Interviewer: The target is the 3'(2'),5'-bisphosphate nucleotidase CysQ from Bacteroidota, and the binder is an 81-residue minibinder.

Target sequence: MNSNLEANFVVAVKASVLAGKEIMKVYQQEFEVSKKADNSPITEADNKANDCINKFLKQTEIPIISEENEDISFEIRKHWTKCWIVDPLDGTKEFVNRNGEFTVNIALVNRGVPTFGVIYWPVKQLLYVGDVSQNLAFRLQLINHQFSNRLLKDVKVLSPKRDHKSLKVLVSRSHASNETKKYIDNLQKTGHPIELKSIGSSLKFCQIAEGNAHLYPRFAPTMEWDTAAGHAICNAVNIKVMQVNSTNELEYNKENLYNPNFIVTFKQ

Starting design: MRRTYDEFLSDLDDEELATFKSLMSDEAMEQLSRFLDGESDDEDFSDFLSRLSSSELFALLFIDELEFYFDDDGNIRIRRK

In silico complex, binder last:
């Protein structure tokens, strides 16, 4: 089986936009909320987005790890050279609370490293794409969840600046962990001006990749599908997703799909 | 609507054209020109897709009369709508 890596890019982009369109059909209506085994919310939108993405990605014949798919044992997954890592709807709490800050996330991983990623923000119709091999990331505003030649001028190549007068740090809207508070307190002791910002879901990675924020410390549980796409987009613009107390970045298709704590920061 | 390559380019304003050219190599633009002008067919252009970078493939998504699809063998192809 051979897959064209660059053609897989097109498949992932199309899948993310169409899944986002399906999410919006549900979002604009009344919907029911269910609970997963870990007590996190799930809706019809999560399932429809997942079905849409699976339909597209299965055609690549690359195996899929998705939050909403059945678990696949590590004894099988450890033999995969490449895999898709998918979060069909990141920010189900934001979706249920109607704040609009939820995304579709698709990443291609090669030997544990994300090689490209797509994040689609369907409420705003903002598409983020990163290709690590080309050191290229861009953002595009869509209209009616569709591409057209009229949108060419709206493509923005991302080139975030390292230098800033105040350090904008992304934190969650919910109660920050004690570790997060301690981390922020230590930053404030340096005397450098600090501004705290918040945004839901994987949009935190997009904010940093755009240069709208500079640092994202995460001292709370995440799964690989929460980070893989954003990680690829950040890596494409020389921003790293570092394991706390390590010289290594986050790795993917691990035996345990939980991430260690991490910090998103410019490459040093 | 079946635009020639020159008609496609002339429909772009200055900013759209600048962006398009920034995403495309000269070779990719030449192959697209041949395709839109009827000098190559769907099969020839689809075979060329494997030589395109992600930026070039991204640029093709903006061309209103083109669409990507999967053929019966699972290969990604492109055609005029």
């Amino acid at each position: 089986m051979n897959s064209n890596l660059e053609a897989n890019f097109v498949v992932a982009v199309k899948a993310s936009v169409l899944a986002g369109k399906e999410i919006m059909k549900v979002y604009q209506q009344e919907f029911e909320v269910s609970k997963k085994a870990d007590n996190s919310p799930i809706t019809e939108a999560d399932n429809k987005a997942n079905d849409c993405i699976n339909k597209f990605l299965k055609q690549t014949e690359i195996p899929i790890i998705s939050e909403e798919n059945e678990d696949i044992s590590f004894e099988i997954r450890k033999h995969w050279t490449k895999c898709w890592i998918v979060d069909p709807l990141d920010g189900t709490k934001e979706f249920v609370n109607r704040n609009g800050e939820f995304t579709v996330n698709i990443a291609l991983v090669n030997r544990g490293v994300p090689t490209f990623g797509v994040i689609y923000w369907p409420v705003k119709q903002l598409l983020y794409v990163g290709d690590v091999s080309q050191n290229l990331a861009f953002r595009l505003q869509l209209i009616n969840h569709q591409f057209s030649n009229r949108l060419l001028k709206d493509v923005k190549v991302l080139s975030p600046k390292r230098d800033h007068k105040s350090l904008k740090v992304l934190v969650s809207r919910s109660h920050a962990s004690n570790e997060t508070k301690k981390y922020i307190d230590n930053l404030q002791k340096t005397g450098h001006p600090i501004e705290l910002k918040s945004i839901g879901s994987s949009l935190k990675f997009c904010q940093i990749a755009e240069g709208n924020a500079h640092l994202y410390p995460r001292f709370a549980p995440t799964m690989e599908w929460d980070t893989a796409a954003g990680h690829a987009i950040c890596n494409a613009v020389n921003i790293k997703v570092m394991q706390v107390n390590s010289t290594n970045e986050l790795e993917y298709n691990k035996e345990n799909l939980y991430n260690p704590n991490f910090i998103v920061t410019f490459k040093q | 609507m079946r635009r020639t390559y020159d008609e496609f380019l002339s429909d772009l304003d200055d900013e759209e054209l600048a962006t398009f050219k920034s995403l495309m190599s000269d070779e990719a633009m030449e192959q697209l020109s041949r395709f839109l002008d009827g000098e190559s067919d769907d099969e020839d252009f689809s075979d060329f897709l494997s030589r395109l970078s992600s930026s070039e493939l991204f640029a093709l998504l903006f061309i209103d009369e083109l669409e990507f699809y999967f053929d019966d063998d699972g290969n990604i192809r492109i055609r005029r709508k």

How does the binder sit?

Designer: All structures and outcomes here are computed, with none measured experimentally. The binder's fifth helix lays Phe58, Leu61 and Phe62 on a hydrophobic target patch that includes Phe147. Its second helix meets target Leu152 and Lys153, while its two strands rest against the target helix bearing Ala7, Val10 and Val11.

Interviewer: What does Phe68Met do in the first strand?

Designer: It is predicted to diminish binding. Methionine still touches target Val10 and adds a backbone hydrogen bond to target Lys14, but binder Glu16 loses its salt bridges. A rigid ring may seat this strand better than a flexible chain.

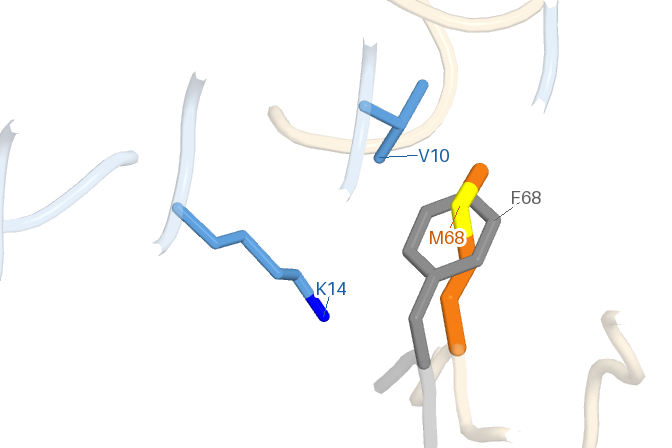
Phe68Met beside target Val10 and Lys14, with the old side chain gray, the new one orange and target residues blue. Each close-up shows one of several predicted models, with close polar atoms joined by dashes; some don't hold up in repeat predictions, and the text doesn't count them.

Interviewer: And Glu16Trp, in the second helix?

Designer: Predicted binding diminishes sharply. Tryptophan keeps contact with target Leu152 and Lys153 but cannot form glutamate's salt bridges to target Arg150 and Lys153. Binder Asp11 and Leu12 also lose their contacts, suggesting that the bulky ring displaces its neighbors.

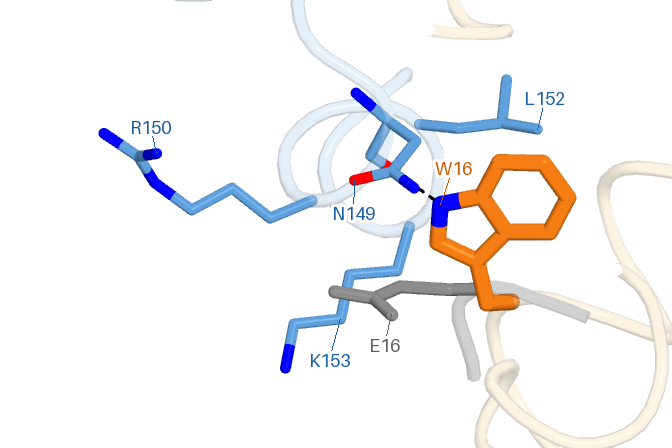
Glu16Trp with target Asn149, Arg150, Leu152 and Lys153.

Interviewer: What about Leu12Ala+Leu49Met?

Designer: The pair is predicted to diminish binding greatly. In the loop, alanine gives up leucine's packing against target Asn149 and Leu152. Met49, in the fourth helix, gains a backbone hydrogen bond to target Asn4. The lost packing is a plausible cause, though the two edits cannot be separated.

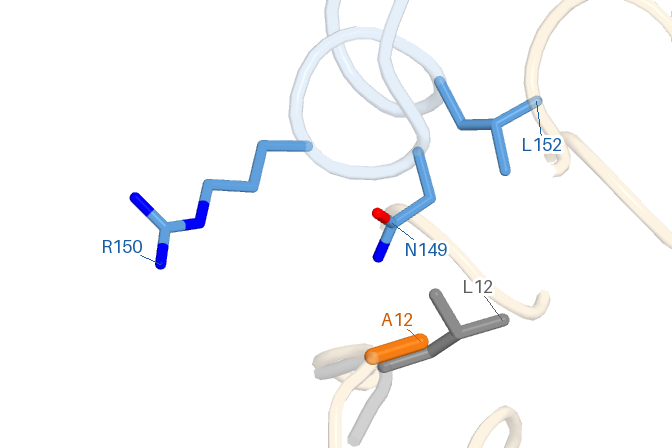
Leu12Ala near target Asn149, Arg150 and Leu152.

Interviewer: How does Ser50Ala fare in that fourth helix?

Designer: Predicted binding is essentially unchanged, so serine stays. It only grazes target Asn4, and alanine makes a backbone hydrogen bond there. The hydroxyl seems to contribute little.

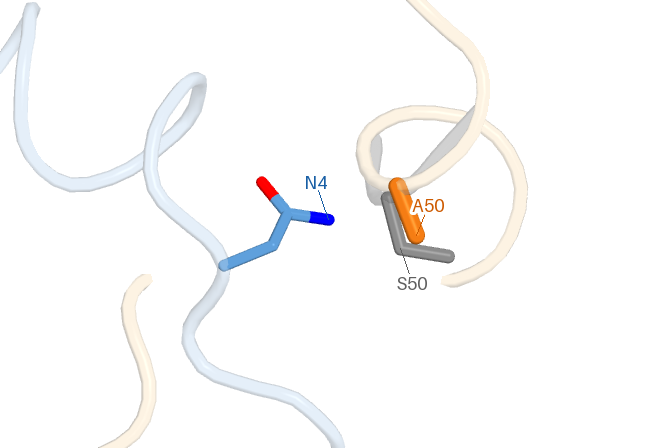
Ser50Ala beside target Asn4.

Interviewer: What happens with Glu15Trp+Asp64Tyr?

Designer: Together they are expected to diminish binding severely. In the second helix, Trp15 loses glutamate's contact with target Lys153. In the loop, Tyr64 loses aspartate's packing on target Ser148 and its hydrogen bond to the target Asn149 backbone. Both replace an acid with a large ring, and either could be responsible.

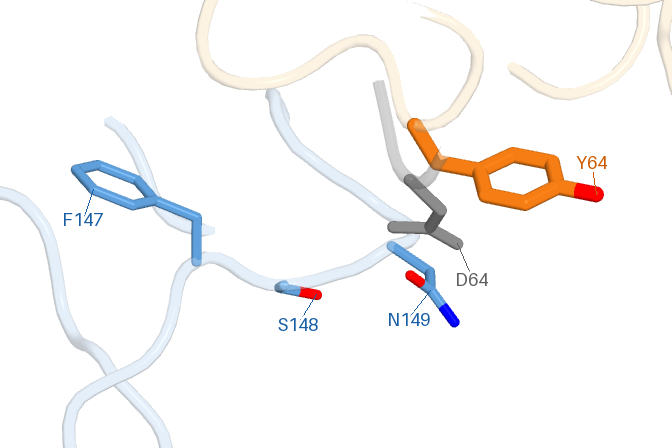
Asp64Tyr with target Phe147, Ser148 and Asn149.

Interviewer: And Leu61Val, in the fifth helix?

Designer: That is predicted to diminish binding substantially. Valine still touches target Phe147, yet binder Asp11 and Glu16 lose their polar links to the target. Being shorter and beta-branched, valine may suit the helix poorly and shift the binder, although the local contacts don't show why.

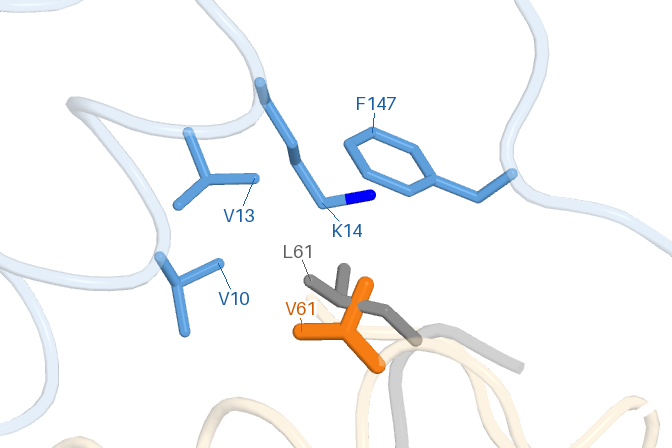
Leu61Val among target Val10, Val13, Lys14 and Phe147.

Interviewer: What does Leu52Lys bring to its loop?

Designer: It diminishes binding in the model. Either side chain merely brushes target Glu6, and lysine forms no salt bridge with it. The contacts leave this loss unexplained.

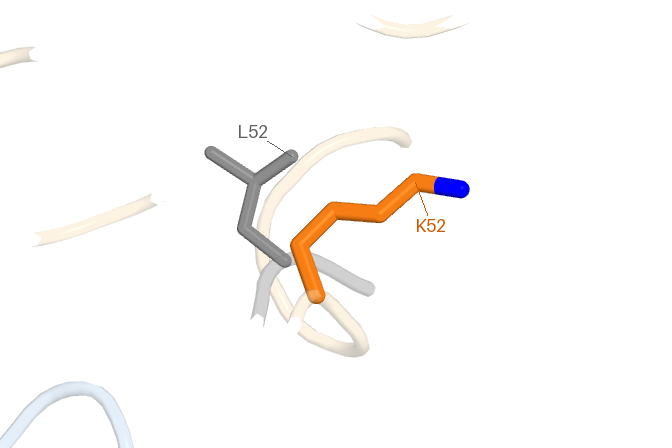
Leu52Lys, with no target residue near enough to be drawn.

Interviewer: How about Leu23Val+Phe68Leu?

Designer: This design is predicted to diminish binding heavily. In the second helix, Val23 loses a faint contact with target Leu152, and neighboring Phe20 leaves that residue too. Leu68 trades packing on target Val10 for a backbone hydrogen bond to target Lys14. That fits a preference for phenylalanine at 68, but Val23 may share the blame.

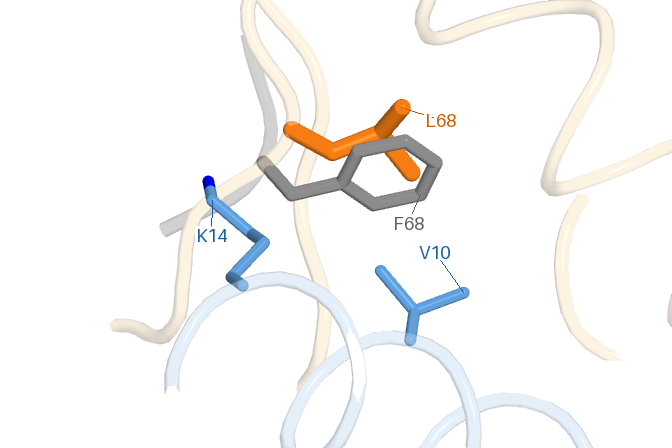
Phe68Leu beside target Val10 and Lys14.

Interviewer: What comes of Glu16Ala+Ser53Asn?

Designer: They are predicted to boost binding, and this design becomes the current lead. Ala16 stays against target Leu152 and Lys153 without the salt bridges, so those appear dispensable, and tryptophan's trouble was more likely its size. In the loop, Asn53 rests on target Gln134, which serine hardly reached. Neither edit can be credited alone.

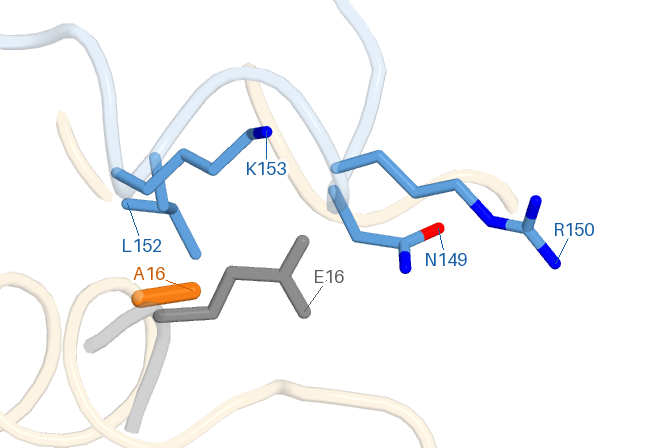
Glu16Ala with target Asn149, Arg150, Leu152 and Lys153.

Interviewer: What does Phe8Tyr+Phe62Val do to the current lead?

Designer: The prediction is diminished binding. Tyr8, in the first helix, touches target Asn149 as phenylalanine did. Val62 keeps the backbone hydrogen bond with that residue but no longer reaches target Leu140, Leu151 or Val155. The larger ring probably fills this hydrophobic site better, though Tyr8 could also matter.

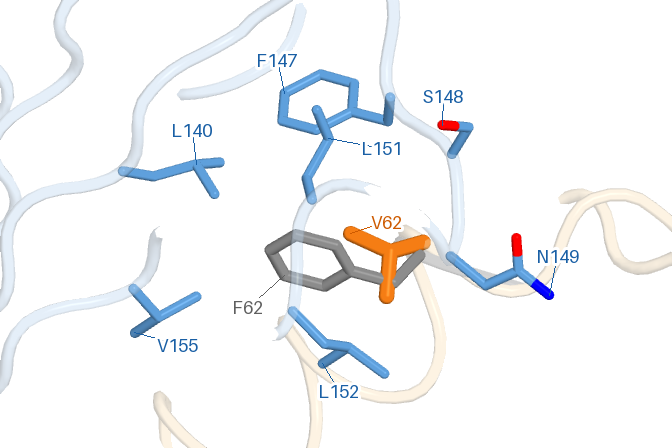
Phe62Val amid target Leu140, Phe147, Asn149, Leu151, Leu152 and Val155.

Interviewer: And Ala16Val+Asp64Leu?

Designer: Binding is predicted to diminish markedly. Val16 keeps alanine's contacts, whereas Leu64 touches only target Ser148 and cannot hydrogen bond through its side chain to the target Asn149 backbone. As with Tyr64, this suggests a need for a small polar group, but both replacements come with a second edit.

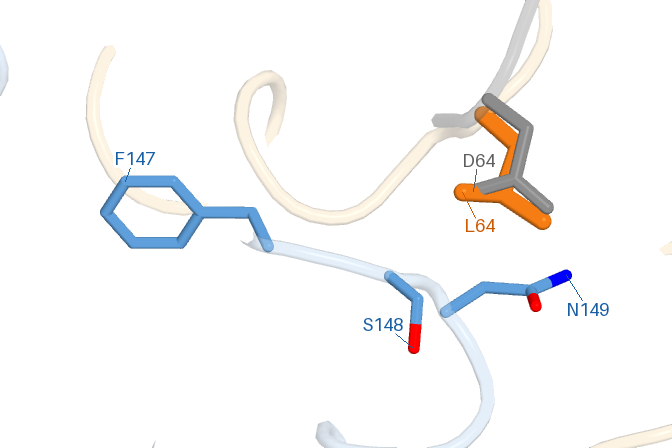
Asp64Leu near target Phe147, Ser148 and Asn149.

Interviewer: What is the result of Arg3Trp+Phe70Gly?

Designer: The combination is expected to diminish binding. Position 3, near the binder's start, only skims target Asn149 either way. In the first strand, Gly70 swaps packing on target Val11 and Gln59 for a backbone hydrogen bond to Gln59, and binder Asp64 loses its bond to the target backbone. Glycine may loosen the strand, though its effect isn't isolated.

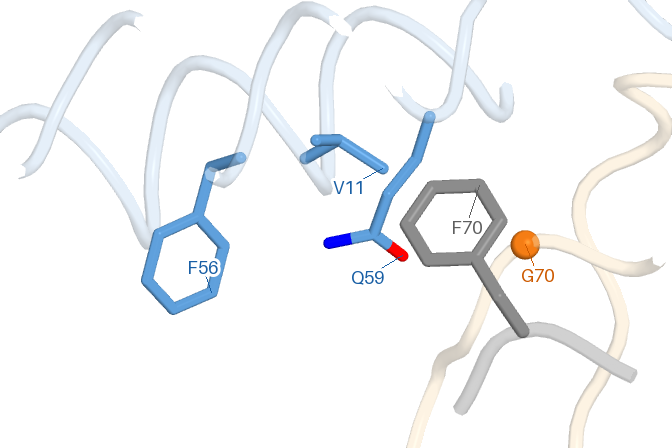
Phe70Gly with target Val11, Phe56 and Gln59.

Interviewer: Does Leu17Phe change anything in the second helix?

Designer: Predicted binding holds level, and leucine is kept. Neither side chain makes lasting contact with the target, which probably explains the tolerance.

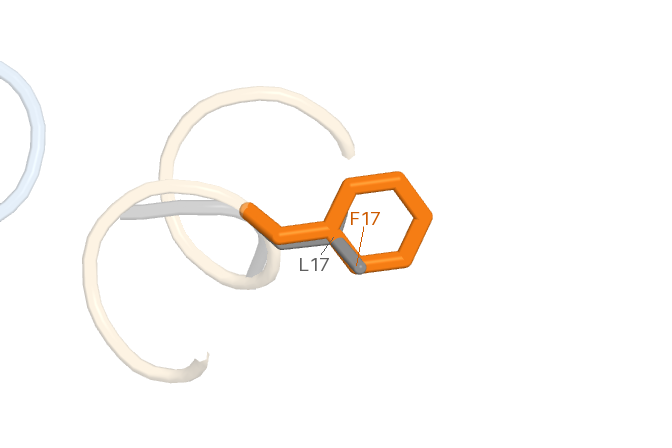
Leu17Phe, with no target residue close enough to appear.

Interviewer: And Ile76Val, in the second strand?

Designer: It makes no appreciable difference to predicted binding, so the current lead stands. The shorter valine keeps contact with target Ala7 and drops target Val10, apparently at little cost.

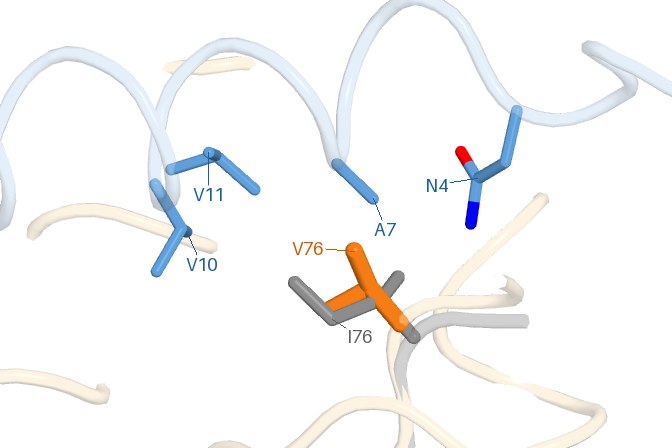
Ile76Val near target Asn4, Ala7, Val10 and Val11.

Interviewer: What about Phe58Ser, in the fifth helix?

Designer: It is predicted to boost binding, making this the current lead. Phenylalanine packs against target Phe9, Phe138, Leu140, Phe147 and Val155, while serine just grazes the first three. However, binder Leu49 now reaches target Glu6, binder Ser55 meets target Phe138, and binder Leu57 moves from target Val10 to Phe9. Despite its many contacts, the ring may have kept the helix from settling.

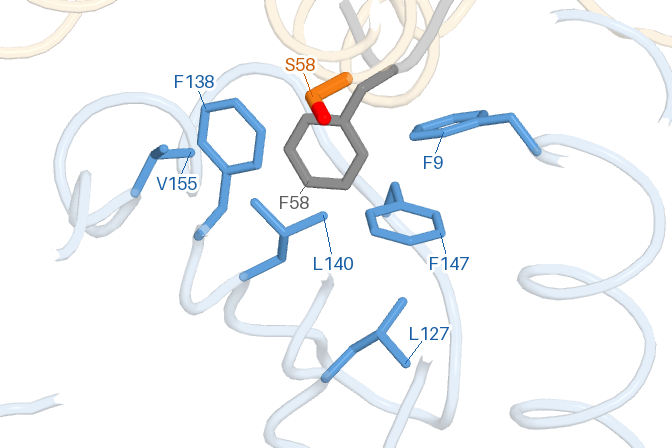
Phe58Ser facing target Phe9, Phe138, Leu140, Phe147 and Val155.

Interviewer: How does Ile76Leu compare?

Designer: Binding is predicted to stay about the same, and isoleucine remains. Leucine covers the same target residues, Glu6, Ala7 and Val10, although binder Leu49 slips off Glu6. This position seems to accept several aliphatic shapes.

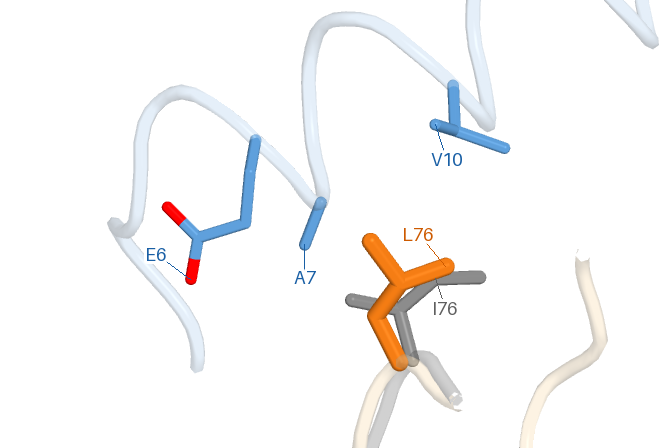
Ile76Leu against target Glu6, Ala7 and Val10.

Interviewer: Which design is best overall?

Designer: The one carrying Glu16Ala+Ser53Asn+Phe58Ser. It is predicted to bind far better than the starting design, with a confidently modelled interface.

Final design: MRRTYDEFLSDLDDEALATFKSLMSDEAMEQLSRFLDGESDDEDFSDFLSRLNSSELSALLFIDELEFYFDDDGNIRIRRK

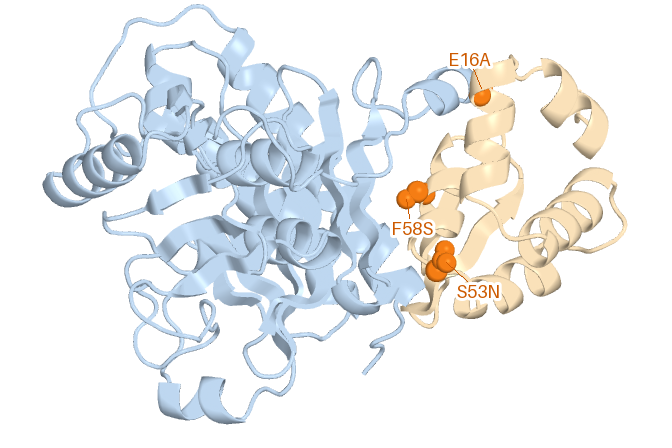
The final complex, with the target pale blue, the binder pale orange and side chains that differ from the start as orange spheres.

Interviewer: What does this target want from a binder?

Designer: The predictions favor a hydrophobic fifth helix, with Leu61 against target Phe9, Val13 and Phe147, Phe62 spanning target Leu140, Phe147, Leu151, Leu152 and Val155, and a small serine at 58. Alongside, they favor Asp64 hydrogen bonding to the target Asn149 backbone, and Leu12 on target Asn149 and Leu152. On the strands, they favor Phe68 and Phe70 over target Val10 and Val11, with an aliphatic residue at 76. Alanine at 16 and asparagine at 53 are favored as a pair. The support for binder positions 12, 62, 64 and 70 also comes only from paired edits.

The predictions argue against tryptophan at 16, valine at 61, lysine at 52, and giving up strand packing for a backbone hydrogen bond. They favor side chains sized to let their neighbors fit, even when that costs a salt bridge or a well-packed ring.